The starting design was a 93-residue minibinder that laid its second strand alongside a strand of the target, a glycosyl transferase family 1 domain-containing protein from Acidobacteriota.

Target sequence: MRNGMPLLEAAFSRCAIVANDIPSYREIWGDTALYFRTNDAASLAENIRLLNADRPMRRAYAELAYTRARERFTTKRMIDECLALYRSLRSARVRAA

Starting design: DDDKAFFVFAIRIKLNDDDDDDQIFVEMRFLYDADAKDFEVVVYDDDDNKPIFAIVITKDGKATPTAFTDKITVELVGLSPADDDARVTATNN

Predicted starting complex, target first:
């Protein structure tokens, strides 16, 4: 299932996350993301500028996002991906043989 | 929210300047405002205070990224299964 996919995919790829400061994002990501005020370009620009300028901070947020995603969003999607990869490797072995 | 209009965009910013694969991911829930102007973001480099990228989002939901340096790649990412054509890459080439 792909609900919430862009942020989830980003978190699983260890991206530092910036999102609107709205209650639903706050509930999901807590203190593992940076938040900008809705429809506020200066607020958004400042958060991106901060992450661009500070590699340790950027990497810390990336790891926090990854950990949060693993804790909150069950591993069912990851399990399904592992099963799909296993099936793909089985298919590749048969074709190569 | 049933009684408000939103556009949802995501931007992937890749930092191409070194051997790192660092990425910043931005997800925007842009609340429609009939009186608003276009939403314009410009981000500047702290070291030399030169622009590194910009993005313009018109009130009809069209987003246009621009990179001003080859140190950064900015990619617009579609957020719904029905809207995969929003992917746009900008680099300074």
């Amino acid at each position: 299932m792909r609900n919430g996919m862009p942020l989830l995919e980003a978190a699983f790829s260890r991206c530092a996350i910036v999102a609107n400061d709205i209650p639903s994002y706050r509930e999901i990501w807590g203190d593992t993301a940076l938040y900008f005020r809705t429809n506020d370009a200066a607020s958004l620009a400042e958060n991106i500028r901060l992450l661009n300028a500070d590699r340790p901070m950027r990497r810390a947020y990336a790891e926090l996002a990854y950990t949060r995603a693993r804790e909150r969003f069950t591993t069912k999607r990851m399990i399904d991906e592992c099963l799909a990869l296993y099936r793909s490797l089985r298919s590749a072995r048969v074709r190569a043989a | 929210d049933d009684d408000k209009a939103f556009f949802v965009f995501a931007i992937r910013i890749k930092l191409n300047d070194d051997d790192d694969d660092d990425q910043i991911f931005v997800e925007m829930r842009f609340l429609y405002d009939a009186d608003a102007k276009d939403f314009e973001v410009v981000v500047y480099d702290d070291d030399d205070n030169k622009p590194i990228f910009a993005i313009v989002i018109t009130k009809d939901g069209k987003a246009t990224p621009t990179a001003f340096t080859d140190k950064i790649t900015v990619e617009l990412v579609g957020l719904s299964p029905a809207d995969d054509d929003a992917r746009v890459t900008a680099t300074n080439n």

Nothing was measured; every structure and every effect on binding was a model's prediction.

Binder Q23, F25 and E27 paired through backbone hydrogen bonds with target A16 and V18, while binder R29 and L31 extended the seam to target N20 and N39. Hydrophobic binder side chains covered the target helix bearing L44 and I48, and binder aspartates met target R49, R55, R58 and R59. Each trial was compared with the incumbent, the best design up to that point.

## Trial 1: D18W, D20Y, F30Y, F39Y

Binder D20 formed salt bridges with target R55 and R59, while D18 had no lasting partner. Both phenylalanines lay against target N39, and F39 also covered target D40 and A41.

Predicted affinity was lower than the incumbent's. Binder Y39 added hydrogen bonds to the target backbone and Y30 kept its contact, but Y20 lost both bridges and W18 only grazed target R55. Removing two negative charges beside an arginine cluster may have outweighed the new bonds.

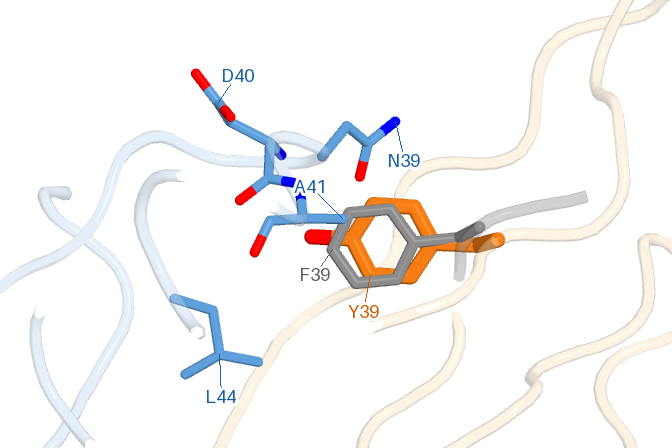
F39Y beside target N39, D40 and A41, with the old side chain gray, the new one orange and target residues blue. Dashes in these pictures mark polar contacts in a single prediction; some don't hold up in repeat predictions, and the text doesn't count them.

## Trial 2: E27I, F30I, L79A, A82D

Binder E27 touched target L7 and hydrogen-bonded to target Y25. Binder F30 and L79 rested on target N39 and P6 respectively; A82 stood clear.

The prediction suggested no real difference in affinity, and the incumbent stayed. Binder I27 kept the backbone pairing and traded the Y25 bond for contact with target A19, while I30 and A79 drew away. Fresh nonpolar packing may have offset those losses.

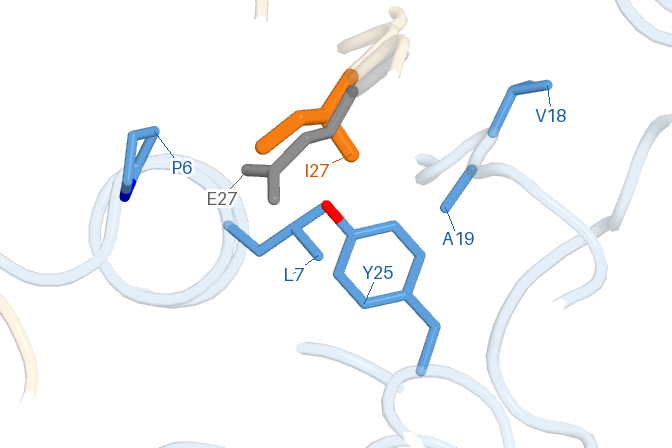
E27I among target L7, V18, A19 and Y25.

## Trial 3: I24F, V26A, R29K, F30M

Binder I24 sat against target L51 and R58, and V26 against target L44 and I48. Binder R29 and F30 met target N20 and N39.

Set against the incumbent, the variant's computed binding was judged far worse. Binder F24 reached additionally to target I48 and N52, but A26 scarcely met the target; K29 and M30 kept their partners. A hollow at position 26 or crowding at 24 was plausible, though neither was isolated.

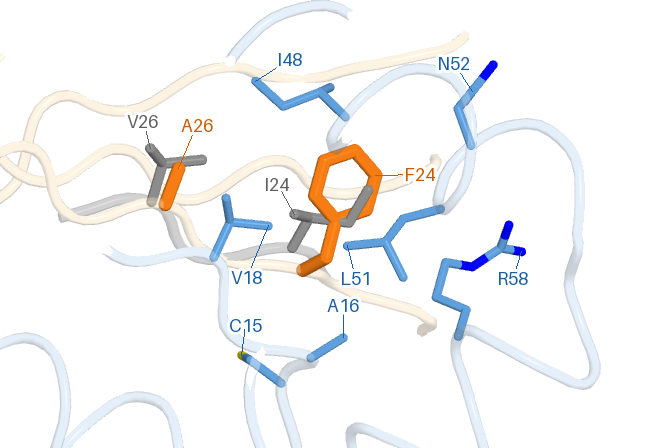
I24F and V26A near target V18, I48, L51 and R58.

## Trial 4: E27K, Y44L

The first replacement reversed the charge beside target L7 and Y25. The second removed a tyrosine that only brushed target R49.

The variant was predicted to engage the target far less strongly than the incumbent. It could not be placed reliably, so no contacts showed which replacement was responsible.

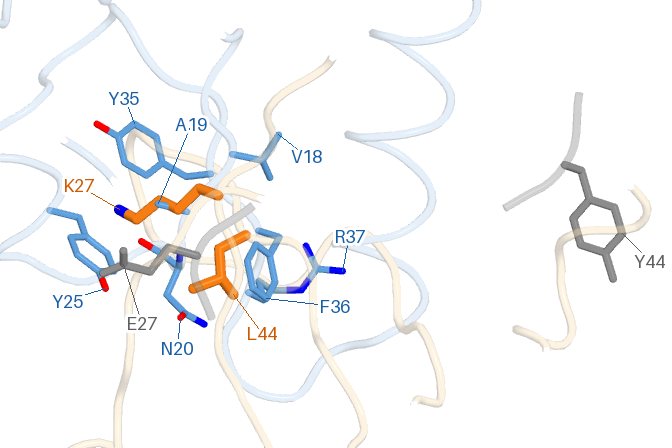
E27K and Y44L overlaid on the earlier pose, with target V18, N20, Y25 and F36.

## Trial 5: Q23N, F25W, F39W, V43L

Binder Q23 touched target C15, and F25 nestled among target P6, L7, A10 and C15. Binder F39 covered target N39 through A41, and V43 met target A45, I48 and R49.

This variant was expected to bind far less tightly than the incumbent. Strand pairing survived and binder W39 gained target L44, but W25 lost target L7, L43 shifted from target A45 toward N52, and binder D20 lost its salt bridges. Three enlarged side chains may have overfilled a close-fitting surface.

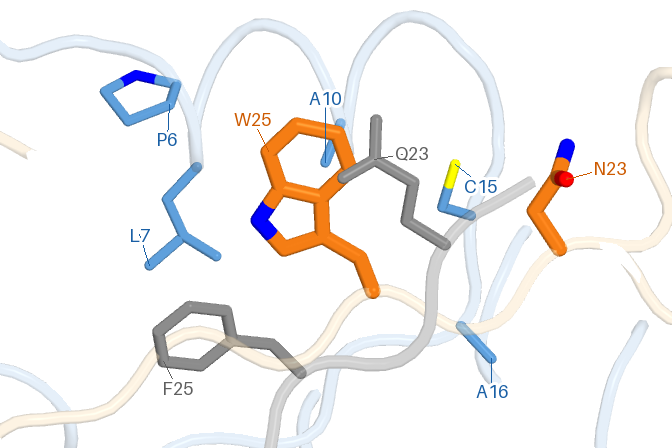
F25W and Q23N against target P6, L7, A10 and C15.

## Trial 6: F25E, E27A, F30I, Y44D

Binder F25 and E27 shared target L7 in the middle of the paired strand. Binder F30 leaned on target N39, and Y44 skimmed target R49.

In short, much worse binding was predicted, and no dependable arrangement emerged. A carboxylate would be costly to bury in the nonpolar patch that had held F25, a likely but unseparated contribution.

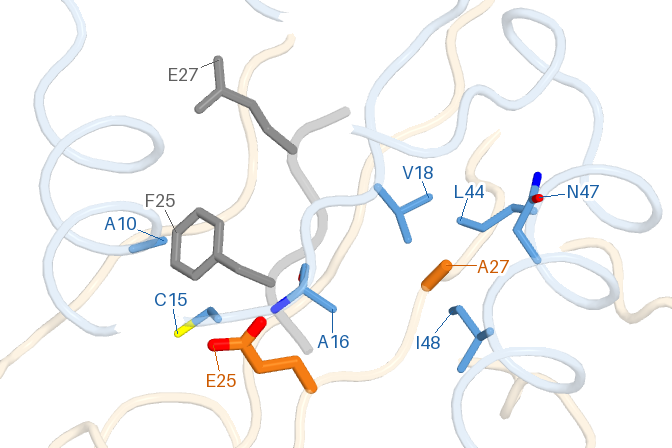
F25E and E27A overlaid on the earlier pose, near target A10, C15, A16 and V18.

## Trial 7: E27M, F39L, I72H, L79I

Binder E27 bonded to target Y25, F39 covered the target's N39 loop, and L79 touched target P6. Binder I72 lay outside the interface.

Modelled affinity was far lower than the incumbent's, and the binder's position was uncertain. Losing the ring at position 39 or disturbing the binder's own sheet at 72 could have contributed.

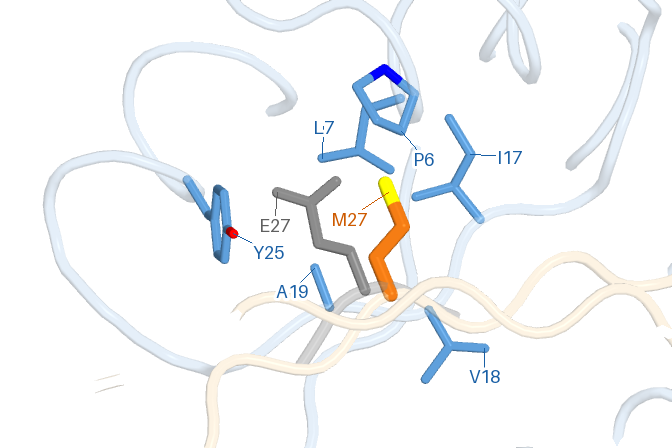
E27M overlaid on the earlier pose, beside target L7, V18 and Y25.

## Trial 8: D22M, Q23V, L31N, V42I

Binder D22 formed salt bridges with target R58 and R59, and Q23 touched target C15. The backbone of binder L31 bonded to target N39, while V42 grazed target A45.

The calculation pointed to a probable loss in affinity. Binder V23 and I42 kept the old contacts, but M22 lay against the arginines without pairing their charges, and N31 lost the backbone bond. Both ends of the strand had probably loosened.

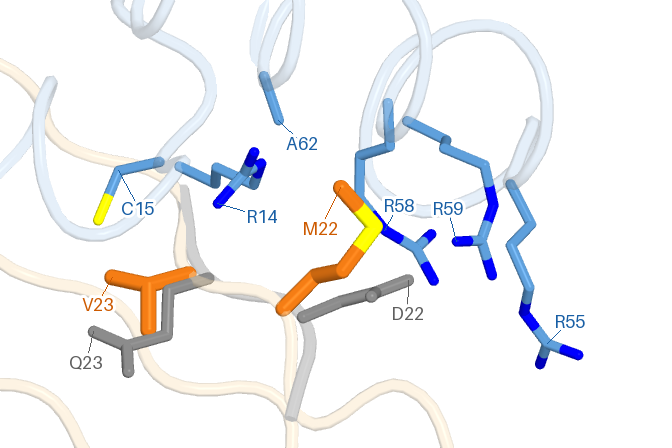
D22M and Q23V with target C15, R58 and R59.

## Trial 9: F30M, F39Y, I72E, G78S

Binder F30 and F39 both met target N39. Binder G78 just reached target P6, and I72 had no steady partner.

Compared with the incumbent, predicted binding was judged far worse, with no trustworthy complex to explain it. As in trial 7, a polar residue had replaced binder I72, hinting that this isoleucine supported the fold.

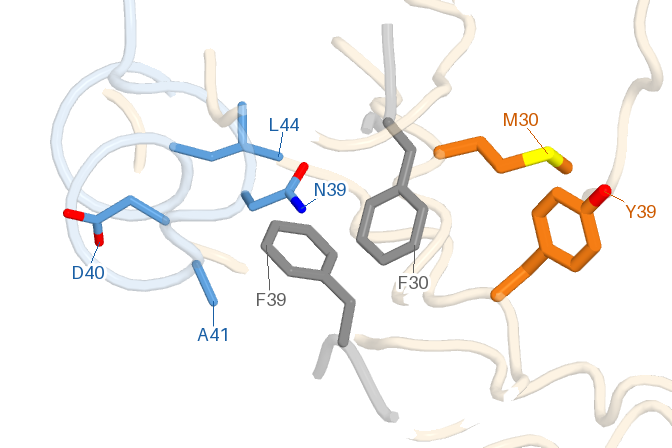
F39Y and F30M overlaid on the earlier pose, by target N39, D40 and A41.

## Trial 10: E27T, R29N, F30I, T58D

Binder E27 bonded to target V18 and Y25, and R29 to target N20. Binder F30 rested on target N39, whereas T58 made no lasting contact.

In the model, the variant engaged the target less strongly than the incumbent. Binder T27 and N29 preserved the hydrogen bonds and added contact with target N20. However, I30 hardly reached target N39, and binder D20 lost its bridge to target R55. These mixed changes did not clearly explain the decline.

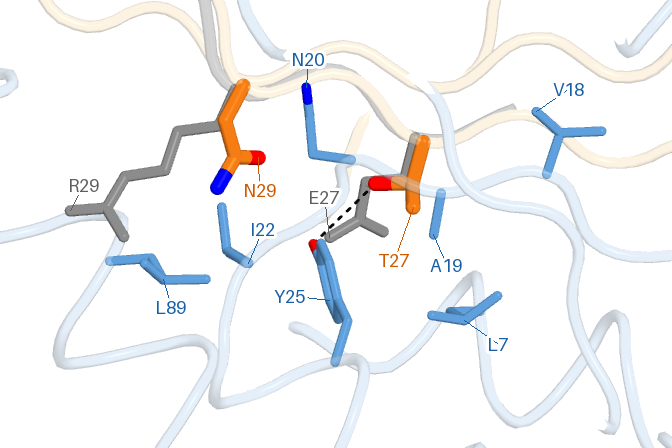
E27T and R29N near target V18, N20 and Y25, with the old binder overlaid on the new pose.

## Trial 11: Q23V, A63L

Binder Q23 lay on target C15 and paired with the backbone of target A16. Binder A63 sat in the fifth strand, off the interface.

This variant was predicted to bind more tightly than the incumbent, and both replacements were carried forward. The contacts gave no reason: V23 kept the same partners, L63 found none, and binder D20 lost its bridge to target R55. Valine's preference for strands or better internal packing by leucine may have helped, although Q23V had not rescued trial 8.

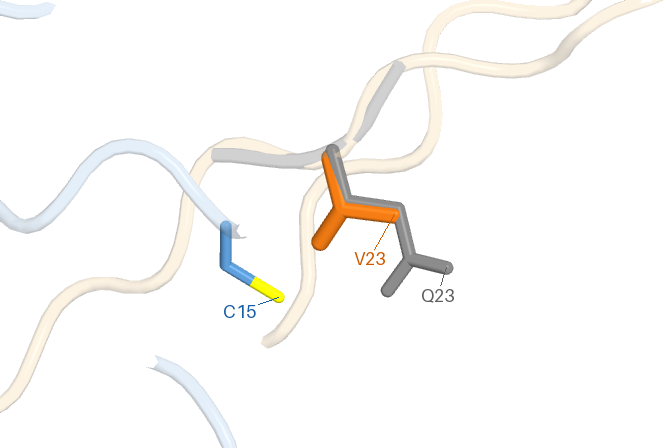
Q23V beside target C15.

## Trial 12: V8E, A10R, E27K, R29N

Binder V8 and A10, in the first strand, had no steady target partners. Binder E27 met target L7, V18 and Y25, while R29 bonded to target N20 and now lay across target I22 and Y25.

In brief, better binding was predicted, and all four replacements entered the incumbent. Binder K27 kept the bonds to target V18 and Y25 and added one to the backbone of target N3. Binder N29 hydrogen-bonded to target N20 and Y25, while R10 and, faintly, E8 reached target P6. Elsewhere, binder V26 lost packing and D20 lost its remaining bridge.

The wider polar network plausibly helped. Yet E27K and R29N had each appeared in a losing variant, so any benefit seemed to depend on the accompanying residues.

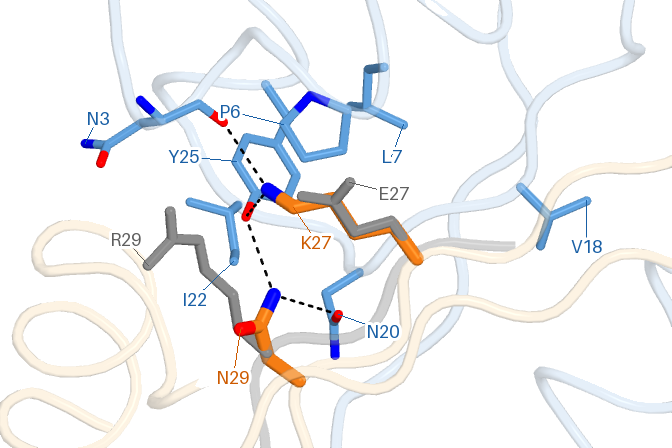
E27K and R29N among target N3, L7, N20 and Y25.

## Trial 13: K14R, D20G

Binder K14 made no regular contact, and D20 by now only brushed target R59.

Computed affinity was similar to the incumbent's, and neither replacement was kept. Binder R14 remained unengaged and G20 still brushed the arginine, suggesting that the aspartate had become dispensable.

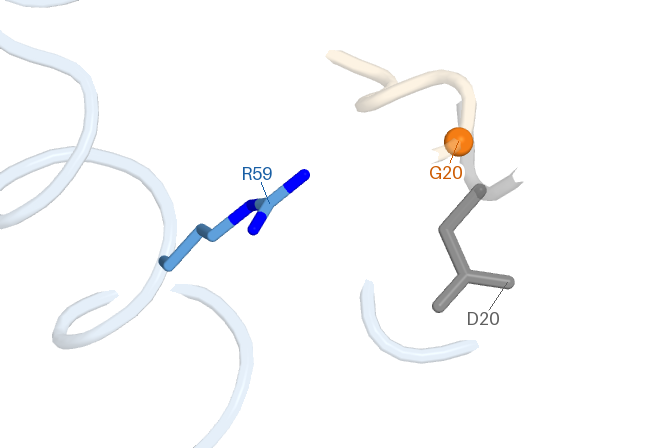
D20G next to target R59.

## Trial 14: D20N, K27R, E40Q, A86V

Binder K27 bonded to target N3, V18 and Y25. Binder D20, E40 and A86 lightly touched target R59, A41 and I22 respectively.

The prediction indicated a large loss in affinity and left the binding geometry unresolved. Arginine's broader head may not have fitted the lysine's site, but the other replacements could not be excluded.

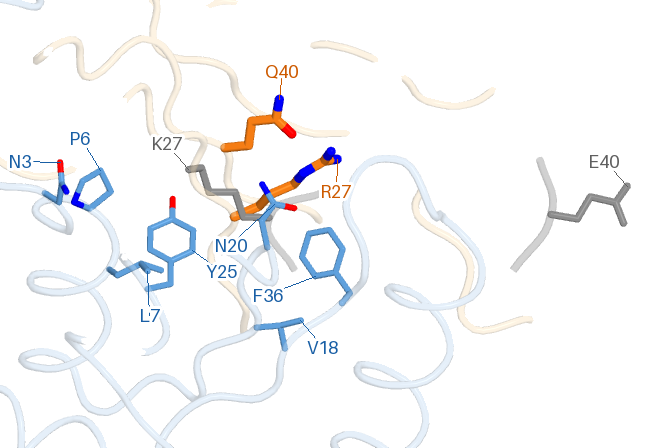
K27R and E40Q with target N3, V18, Y25 and F36.

## Trial 15: D20G, D48T, N49G, F53L

Binder F53 rested on target I48, and D20 skimmed target R59. Binder D48 and N49 occupied a loop without steady target contacts.

Weighed against the incumbent, modelled binding was judged better, and all four replacements were retained. The contacts did not explain this, since L53 only grazed target I48 and the others had no lasting partners. D20G had made no evident difference alongside K14R, so relief of strain in the loop or at position 53 seemed more likely.

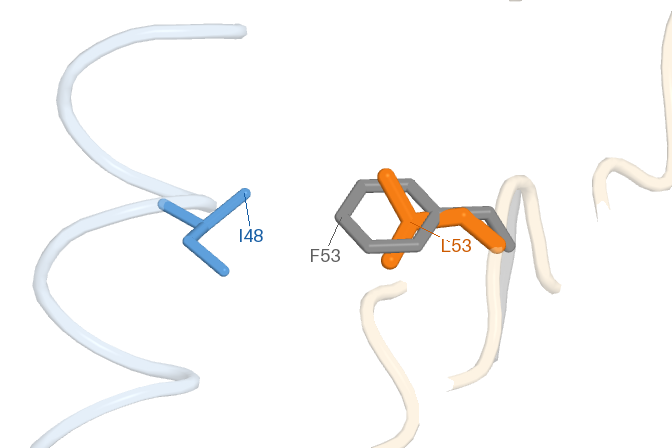
F53L beside target I48.

## Trial 16: N16K, L31T

Binder N16 had no consistent partner, while the backbone of L31 bonded to target N39.

The variant was expected to bind far less tightly than the incumbent, and no reliable placement was found. Both replacements tried for L31 were polar and occurred in losing variants, so leucine may have helped position that backbone. Binder K16 might also have been repelled by the target's arginines.

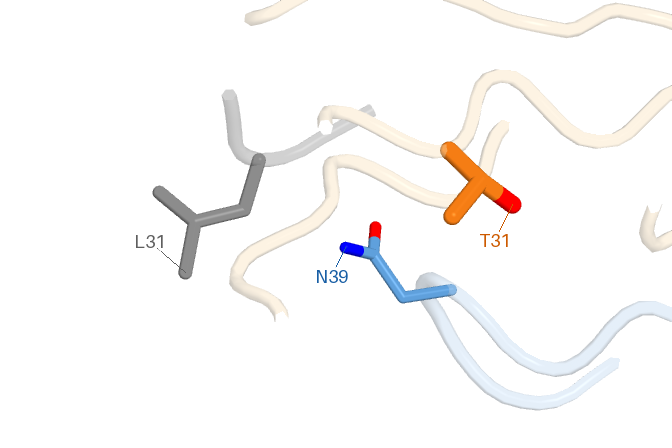
L31T overlaid on the earlier pose, beside target N39.

## The resulting design and the target's preferences

The best design came from trial 15 and was predicted to bind far better than the start, with a confidently modelled interface. It carried V8E, A10R, D20G, Q23V, E27K, R29N, D48T, N49G, F53L and A63L.

Final design: DDDKAFFEFRIRIKLNDDDGDDVIFVKMNFLYDADAKDFEVVVYDDDTGKPILAIVITKDGKLTPTAFTDKITVELVGLSPADDDARVTATNN

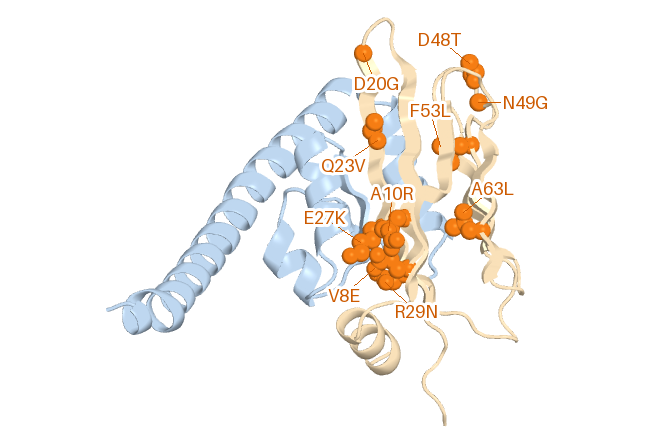
The final complex, with the target pale blue, the binder pale orange and side chains that differ from the start as orange spheres.

The predictions favored a binder strand whose backbone, at positions 23, 25, 27, 29 and 31, bonded to target A16, V18, N20 and N39. Along it, they favored valine at 23 against target C15, phenylalanine at 25 in the nonpolar patch around target L7, and leucine at 31. Lysine at 27 and asparagine at 29 suited the polar groups of target N3, N20 and Y25 when introduced together with binder E8 and R10.

Around that strand, the preferred design kept moderate aliphatic side chains at binder 13, 24, 41 and 43 against the target's I48 helix, phenylalanines at 30 and 39 over the target's N39 loop, and an aspartate at 22 facing target R58 and R59.

The predictions disfavored variants that enlarged several closely packed side chains, shrank binder V26, put a charge at 25, removed the charge at 22, or made 31 or 72 polar. Because every trial combined replacements, these cautions applied more firmly to the combinations than to any single residue.